Target, a bacteriocin immunity protein from Streptococcus: MMRNEFRERVEQLLQQKEINENSELSHLFRLAIQNLDRNEKYQTVMANLSQGLSLYLMTHHYQAPKSVIDFGLWIAKAPSQERGRLAFLQMLAQTLQGFR

Starting binder, a nanobody: QVQLVESGGGLVQPGGSLRLSCAASRSLSDVVLSGWYRQAPGKERESVASHILNLLPLYADSVKGRFTISRDNAKNTVYLQMNSLKPEDTAVYYCTTIYESNYENSWGQGTQVTVSS

Co-folded model of the target and the binder:
């Protein structure tokens, strides 16, 4: 079960300056924590967060802090089926192609 | 550091096929993105095919249905099967890999593909 690990990773992201000083990213991650606290199903919380990150990448020229990309790759590897996984993988690939 | 060596290019008639190979000096198990780019004279380098996390192949619209990316982990080799080749596919083709550790993009020296009647 990845619920506890997912929560821990999101909380660690929120401690980083590059995240907590970014109002859009911090909002996405705080919302994920709030929904876990409301006992929403982990898979639904993860899918909604992935969709929010996909939109963030699309609207920010496929650029994001490395910690967000690390996190995105971690959830993409997860052996769970979620809405928008193919789109999220495409967004990550586009983002990675921008590294030198 | 990883070293990438492309091979399999050449001269081929329109409608023909080529298979490009890219031998990596390091295991592909930690590659988060592998792919093929091409550059024609006077044009910018463009992505042709890529494979994210060994989960999803992605293709440029101009090659969909004609090109297939694959890999053989035992041989540390990435492939690009190119079918129904057109003159506009003429370019130097480069293999790339991005490893999880630092997202540094590695490139080979390229292999020339020429499609001409």
């Amino acid at each position: 079960m990845m619920r506890n690990e997912f929560r821990e990773r999101v909380e660690q992201l929120l401690q980083q300056k590059e995240i907590n000083e970014n109002s859009e990213l911090s909002h996405l991650f705080r919302l994920a924590i709030q929904n876990l606290d409301r006992n929403e199903k982990y898979q639904t919380v993860m899918a909604n967060l992935s969709q929010g990150l996909s939109l963030y990448l699309m609207t920010h020229h496929y650029q994001a802090p490395k910690s967000v990309i690390d996190f995105g790759l971690w959830i993409a590897k997860a052996p769970s089926q979620e809405r928008g996984r193919l789109a999220f993988l495409q967004m990550l690939a586009q983002t990675l192609q921008g590294f030198r | 550091q990883v070293q990438l060596v492309e091979s399999g290019g050449g001269l081929v008639q329109p409608g023909g096929s080529l298979r490009l190979s890219c031998a990596a000096s390091r295991s592909l198990s930690d590659v988060v993105l592998s792919g093929w780019y091409r550059q024609a004279p006077g044009k910018e380098r463009e992505s042709v095919a890529s494979h994210i996390l060994n989960l999803l192949p992605l293709y440029a619209d101009s090659v969909k249905g004609r090109f297939t990316i694959s890999r053989d982990n035992a041989k540390n080799t990435v492939y690009l099967q190119m079918n129904s080749l057109k003159p506009e596919d003429t370019a130097v083709y480069y293999c790339t890999t991005i490893y999880e550790s630092n997202y540094e993009n590695s490139w080979g020296q390229g292999t020339q593909v020429t499609v001409s009647s």

The site is a largely helical surface of the target. It combines nonpolar residues (Ile69, Leu73, Ala76, Leu86, Leu89, Ala93, Leu96) with polar and charged ones (Lys66, Asp70, Lys77, Arg85, Gln90, Gln97), and includes Phe99 and Arg100 in a loop. Numbering is sequential along each chain, with no antibody scheme applied. All structures and binding outcomes here are computed, and none has been measured. Each design adds substitutions to the baseline, the best binder so far.

What does p.Leu55Asp + p.Leu58Thr do in CDR2?

The design ranks far lower. Asp55 keeps leucine's contact with target Leu89 and adds a salt bridge to target Arg85, while Thr58 still rests on target Gln90. Packing shifts nearby, with binder Leu53 and Leu56 losing target Leu73 and Leu86. A charge beside nonpolar surface may cost more than the salt bridge returns.

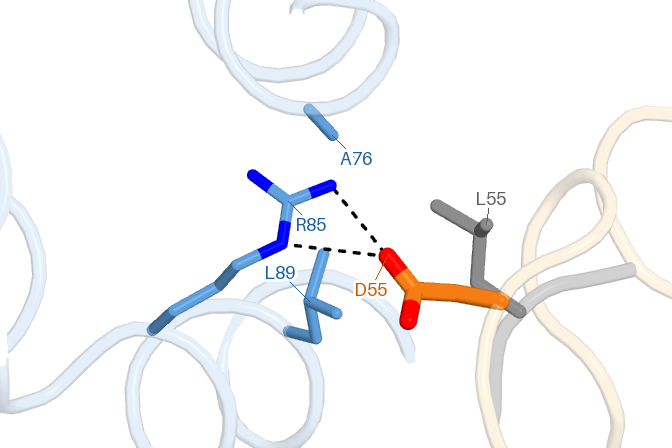
Binder p.Leu55Asp with target Ala76, Arg85 and Leu89, the old side chain gray, the new one orange and the target blue. The close-ups each come from a single predicted structure, whose polar contacts are dashed; some don't hold up in repeat predictions, and the text doesn't count them.

How does p.Leu33Tyr + p.Tyr103Arg fare?

It scores far below the baseline, and its pose is uncertain. In CDR1, Leu33 lies against target Ala93, Leu96 and Gln97. In CDR3, Tyr103 spans target Lys66, Ile69, Leu73, Leu96 and Phe99 and hydrogen-bonds to Asp70. Extra bulk at the first position or loss of the ring at the second could be responsible.

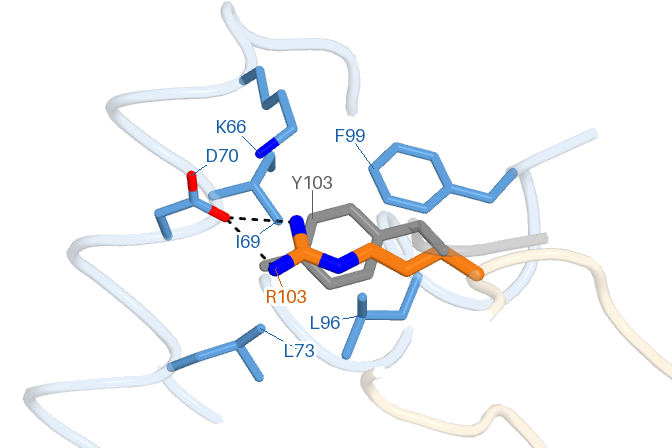
Binder p.Tyr103Arg with target Lys66, Ile69, Asp70, Leu73, Leu96 and Phe99.

What follows from p.Leu56Trp + p.Asn105Ile?

The modelled interface deteriorates sharply, leaving no reliable placement. Leu56 in CDR2 sits on target Leu86 and Leu89, whereas Asn105 in CDR3 only grazes target Phe99 and Arg100. Tryptophan may be too large for the leucine's place, though the isoleucine could also contribute.

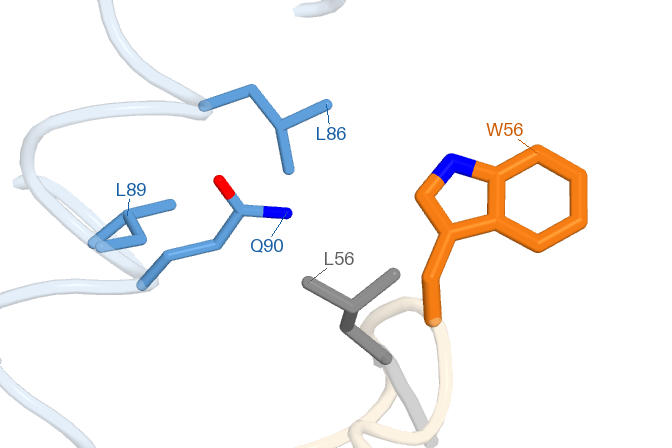
Binder p.Leu56Trp with target Leu86, Leu89 and Gln90.

Where does p.Ile52Ala + p.Leu58Met rank?

Far lower, again without a dependable pose. Ile52 in CDR2 covers target Leu89, Leu92 and Ala93, and Leu58 meets target Gln90. Methionine roughly preserves leucine's character, so the space alanine would leave over that nonpolar patch is the likelier cause.

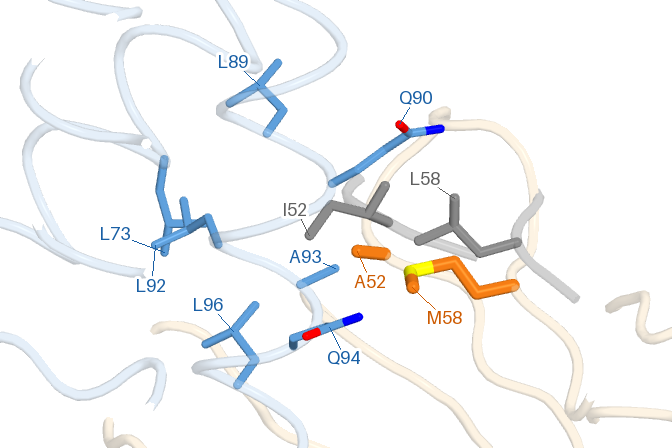
Binder p.Ile52Ala + p.Leu58Met with target residues including Leu89, Gln90, Leu92 and Ala93.

What happens with p.Ile52Leu + p.Asn105Lys?

The modelled interface improves, and this becomes the baseline. Leu52 keeps target Leu89 and Ala93 but gives up Leu92. Where asparagine scarcely reached the target, Lys105 lies against its Phe99 and hydrogen-bonds to the backbone of its Gln97 and Phe99. Lysine's length and amine suit exposed carbonyls, although either substitution could supply the gain.

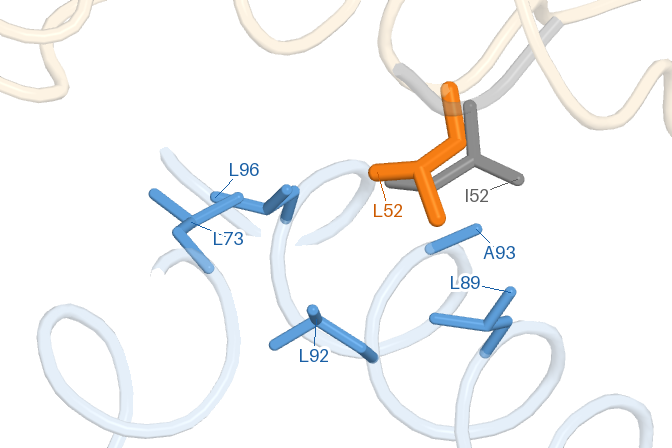
Binder p.Ile52Leu with target Leu73, Leu89, Leu92, Ala93 and Leu96.

What is the effect of p.Leu33Ser + p.Ile98Tyr?

The pair is computed to be strongly unfavorable, and the binder cannot be placed with confidence. Leu33 and CDR3's Ile98 both touch target Leu96, with Ile98 also meeting target Phe99. Serine removes nonpolar surface and tyrosine adds bulk, so either might spoil this shared packing.

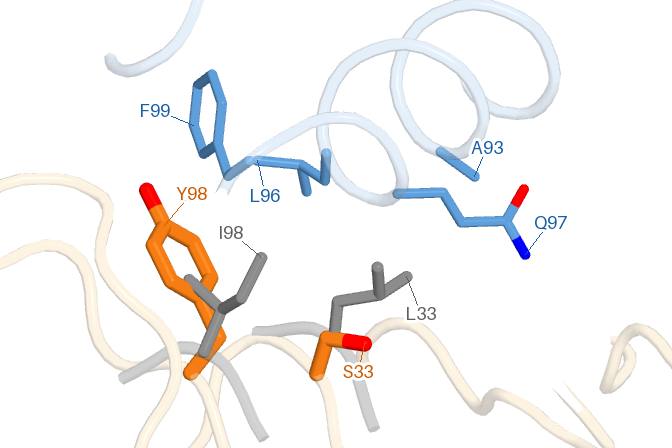
Binder p.Leu33Ser + p.Ile98Tyr with target Ala93, Leu96, Gln97 and Phe99.

How does p.Glu100Gln + p.Glu104Arg in CDR3 compare?

It scores above the baseline and replaces it. Binder residue 100 trades a salt bridge with target Lys77 for a hydrogen bond to target Asp70 and packing on Leu73. An amide can donate to aspartate, which glutamate would repel. Arg104 just brushes target Arg100, where Glu104 had no steady partner, so any contribution from it is hard to trace.

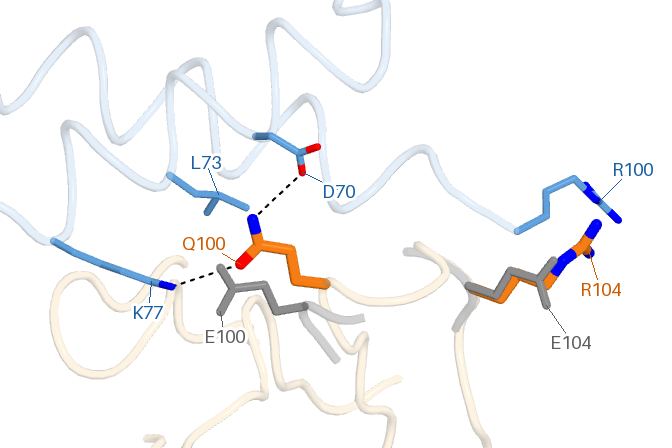
Binder p.Glu100Gln + p.Glu104Arg with target Asp70, Leu73, Lys77 and Arg100.

What if p.Arg104Glu + p.Lys105Asn restores two starting residues?

The design ranks lower. Glu104 makes no lasting contact, and Asn105 leans on target Arg100 without lysine's bonds to the target backbone. Binder Ser47 also loses its hydrogen bond to target Gln97. This supports keeping Arg104 and Lys105 as a pair, without separating their effects.

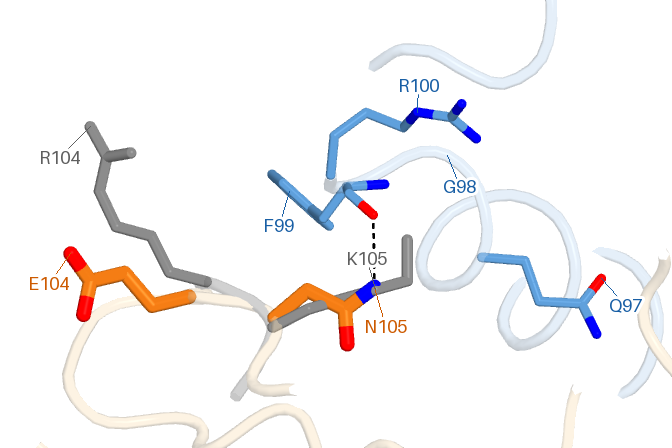
Binder p.Arg104Glu + p.Lys105Asn with target Gln97, Gly98, Phe99 and Arg100.

What comes of p.Asn102Tyr + p.Tyr103Ala?

The modelled interface deteriorates greatly. Tyr102 settles on target Lys66 and Ile69, where asparagine only skimmed Lys66. Ala103, however, keeps just a faint touch on target Phe99, losing the tyrosine's broad packing and its bond to target Asp70. A ring one position earlier apparently cannot compensate.

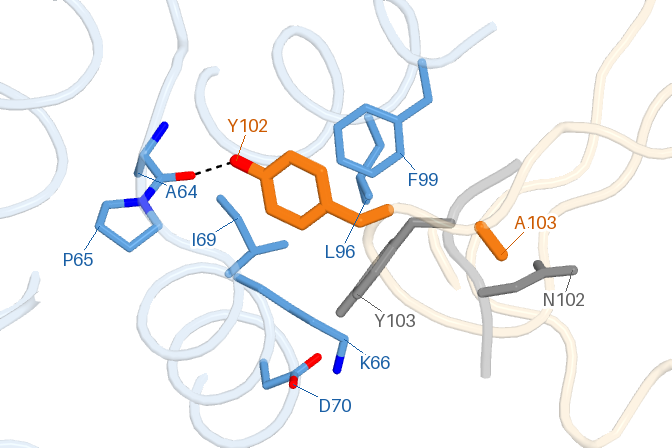
Binder p.Asn102Tyr + p.Tyr103Ala with target residues including Lys66, Ile69, Asp70, Leu96 and Phe99.

How does CDR2 respond to p.Pro57Ala + p.Leu58Asn?

The pair is computed to be favorable and is carried into the baseline. Leu58 by now makes only glancing contact with target Gln90 and Ala93, whereas Asn58 hydrogen-bonds to that glutamine, amide to amide. Neither proline nor alanine at 57 steadily touches the target, though the swap may alter loop flexibility. Target Gln97 exchanges a bond with binder Ser50 for one with binder Tyr37.

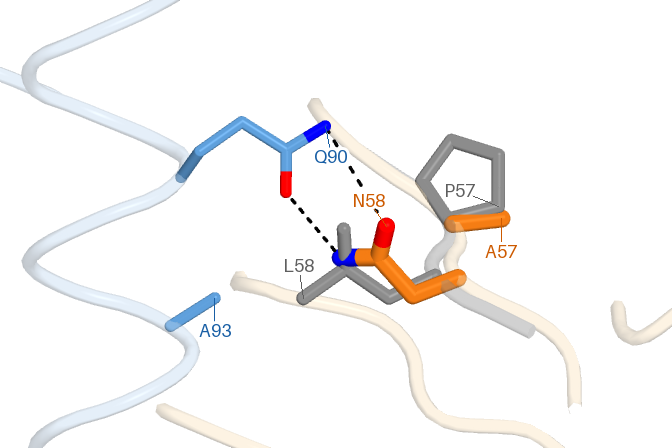
Binder p.Pro57Ala + p.Leu58Asn with target Gln90 and Ala93.

Where does p.Asn58Gly + p.Tyr103Arg stand?

It scores below the baseline. Gly58 gives up the bond to target Gln90. Arg103 forms a salt bridge with target Asp70 and still touches Lys66 and Phe99, but loses Ile69, Leu73 and Leu96. Its charge also sits near the positive Lys66, so arginine seems an incomplete substitute for the ring.

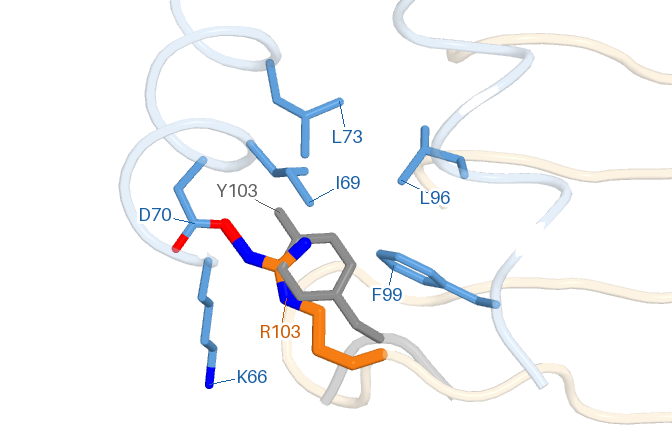
Binder p.Tyr103Arg with target Lys66, Ile69, Asp70, Leu73, Leu96 and Phe99.

What does p.Leu52Val + p.Leu53Trp bring?

A lower rank. Val52 keeps target Ala93 but exchanges Leu89 for Leu96. Trp53 adds target Leu73 to leucine's contact with Lys77, while binder Gln100 loses its hold on both. The larger ring may crowd its neighbor, and valine may be too short.

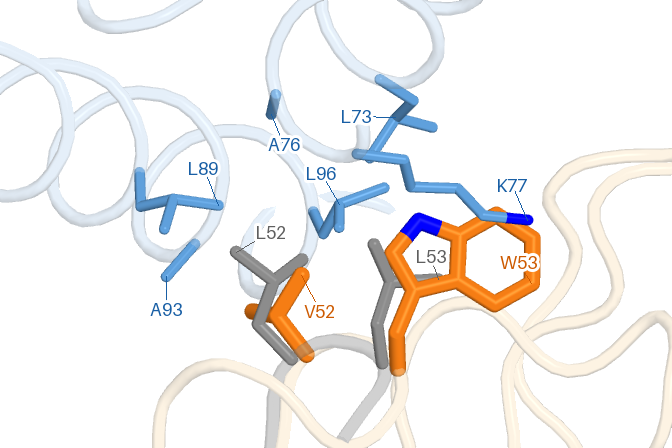
Binder p.Leu52Val + p.Leu53Trp with target Leu73, Ala76, Lys77, Leu89, Ala93 and Leu96.

How does the model treat p.Val32Thr + p.Leu52Ala?

It places the design far below the baseline. In CDR1, Thr32 retains target Leu96 but loses valine's contact with Leu73. Ala52 reaches target Ala93 alone, and binder Leu53 shifts from target Lys77 to Leu89 and Leu92. Both substitutions reduce nonpolar cover, which plausibly explains the drop.

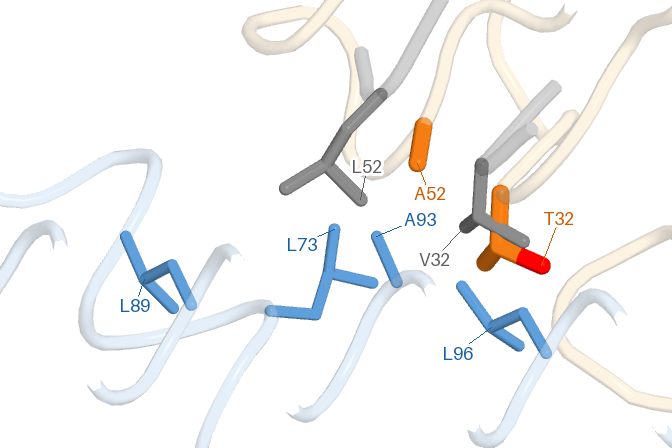
Binder p.Val32Thr + p.Leu52Ala with target Leu73, Leu89, Ala93 and Leu96.

What about p.Val32Asp + p.Leu53Lys?

These are computed to be highly unfavorable. Asp32 loses target Leu96 and sets a carboxylate against nonpolar Leu73. Lys53 packs against target Leu73 and Lys77, bringing like charges together, and binder Gln100 loses its bond to Lys77. Both new charges appear poorly matched to their surroundings.

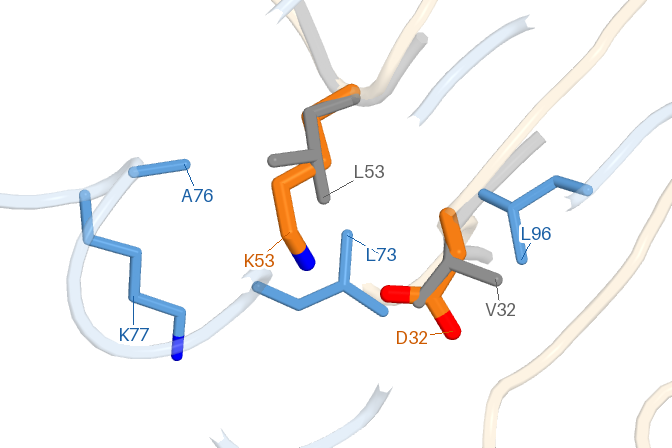
Binder p.Val32Asp + p.Leu53Lys with target Leu73, Ala76, Lys77 and Leu96.

What results from p.Leu56Pro + p.Arg104Lys?

The design ranks much lower. Pro56 abandons leucine's packing on target Leu89 and Gln90, and binder Leu55 and Asn58 lose their contacts with target Ala76 and Gln90. Lys104 grazes target Arg100 much as arginine does, so distortion of CDR2 by proline is the more plausible cause.

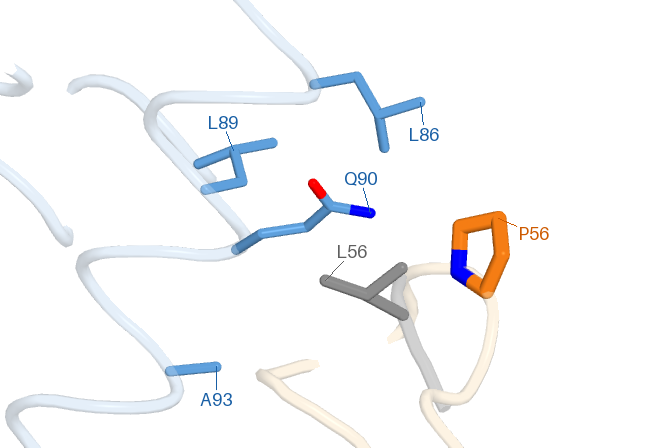
Binder p.Leu56Pro with target Leu86, Leu89, Gln90 and Ala93.

How does p.Ile98Pro + p.Tyr103His score?

Far below the baseline, with no trustworthy pose. Ile98 only lightly touches target Leu96 and Phe99, but proline could reshape the base of CDR3. Histidine is smaller and more polar than tyrosine, and may fail to cover the nonpolar patch while reaching target Asp70.

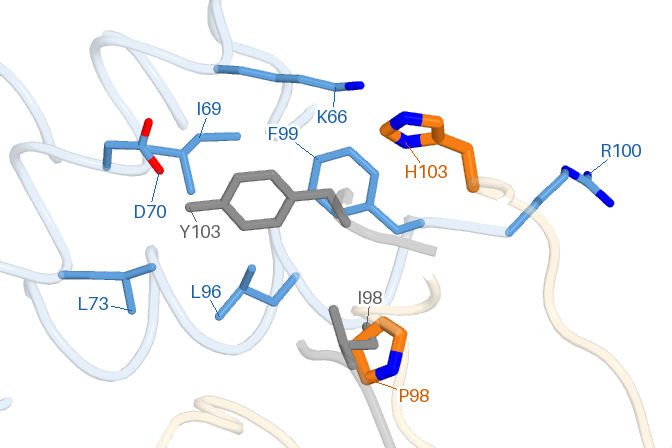
Binder p.Ile98Pro + p.Tyr103His, laid onto the earlier design's pose, with target residues including Asp70, Leu73, Leu96 and Phe99.

What does p.Leu52Val + p.Tyr103Ile change?

The modelled interface deteriorates markedly. Val52 holds target Ala93 but loses Leu89. Ile103 keeps target Lys66 and Phe99 while losing Ile69, Leu73, Leu96 and the bond to Asp70. Nonpolar character alone seems insufficient without the reach of the residues replaced.

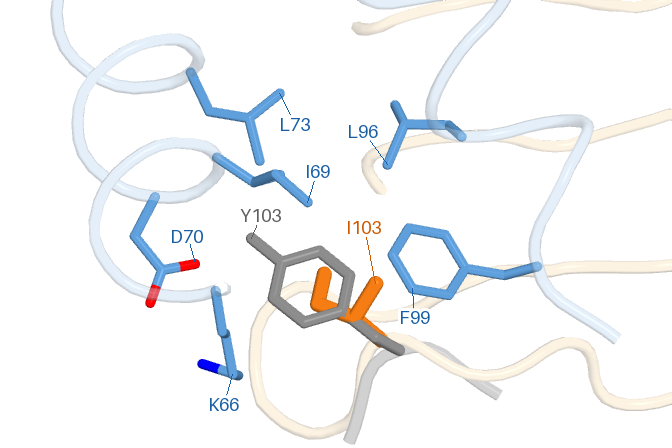
Binder p.Leu52Val + p.Tyr103Ile with target Lys66, Ile69, Asp70, Leu73, Leu96 and Phe99.

The best design overall carries p.Ile52Leu + p.Pro57Ala + p.Leu58Asn + p.Glu100Gln + p.Glu104Arg + p.Asn105Lys. It ranks far higher than the start, and its interface is predicted with confidence.

Final binder: QVQLVESGGGLVQPGGSLRLSCAASRSLSDVVLSGWYRQAPGKERESVASHLLNLLANYADSVKGRFTISRDNAKNTVYLQMNSLKPEDTAVYYCTTIYQSNYRKSWGQGTQVTVSS

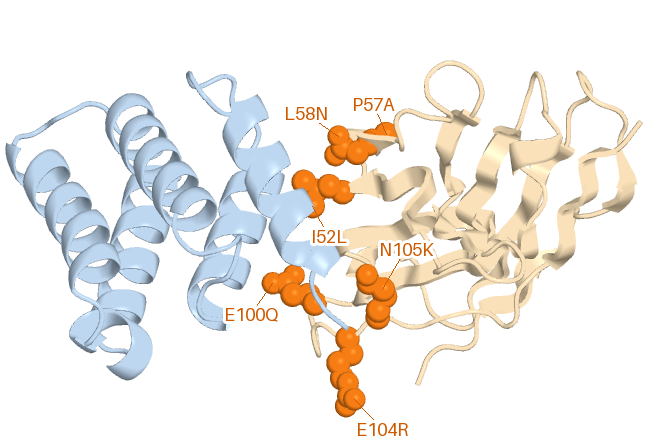
The whole final complex, with the target pale blue, the binder pale orange and side chains that differ from the start as orange spheres.

So what does this target want from a binder?

Because substitutions came in pairs, preferences at single positions are inferences. The predictions favor aliphatic side chains over the target's helices: binder Val32 and Leu33 around target Leu96, Leu52, Leu55 and Leu56 around target Leu89, and Leu53 against target Lys77. They also favor binder Tyr103, which combines broad packing with a bond to target Asp70; every design replacing it ranks lower.

Around this core they favor hydrogen bonding: binder Asn58 to target Gln90, binder Gln100 to target Asp70 and Lys77, and framework Tyr37 and Ser47 to target Gln97. Binder Lys105, kept alongside Arg104, bonds to the target's terminal backbone. The predictions disfavor shrinking binder residue 52, adding charge at 32, 53 or 55, placing large rings at 33, 53, 56 or 98, and introducing proline at 56 or 98.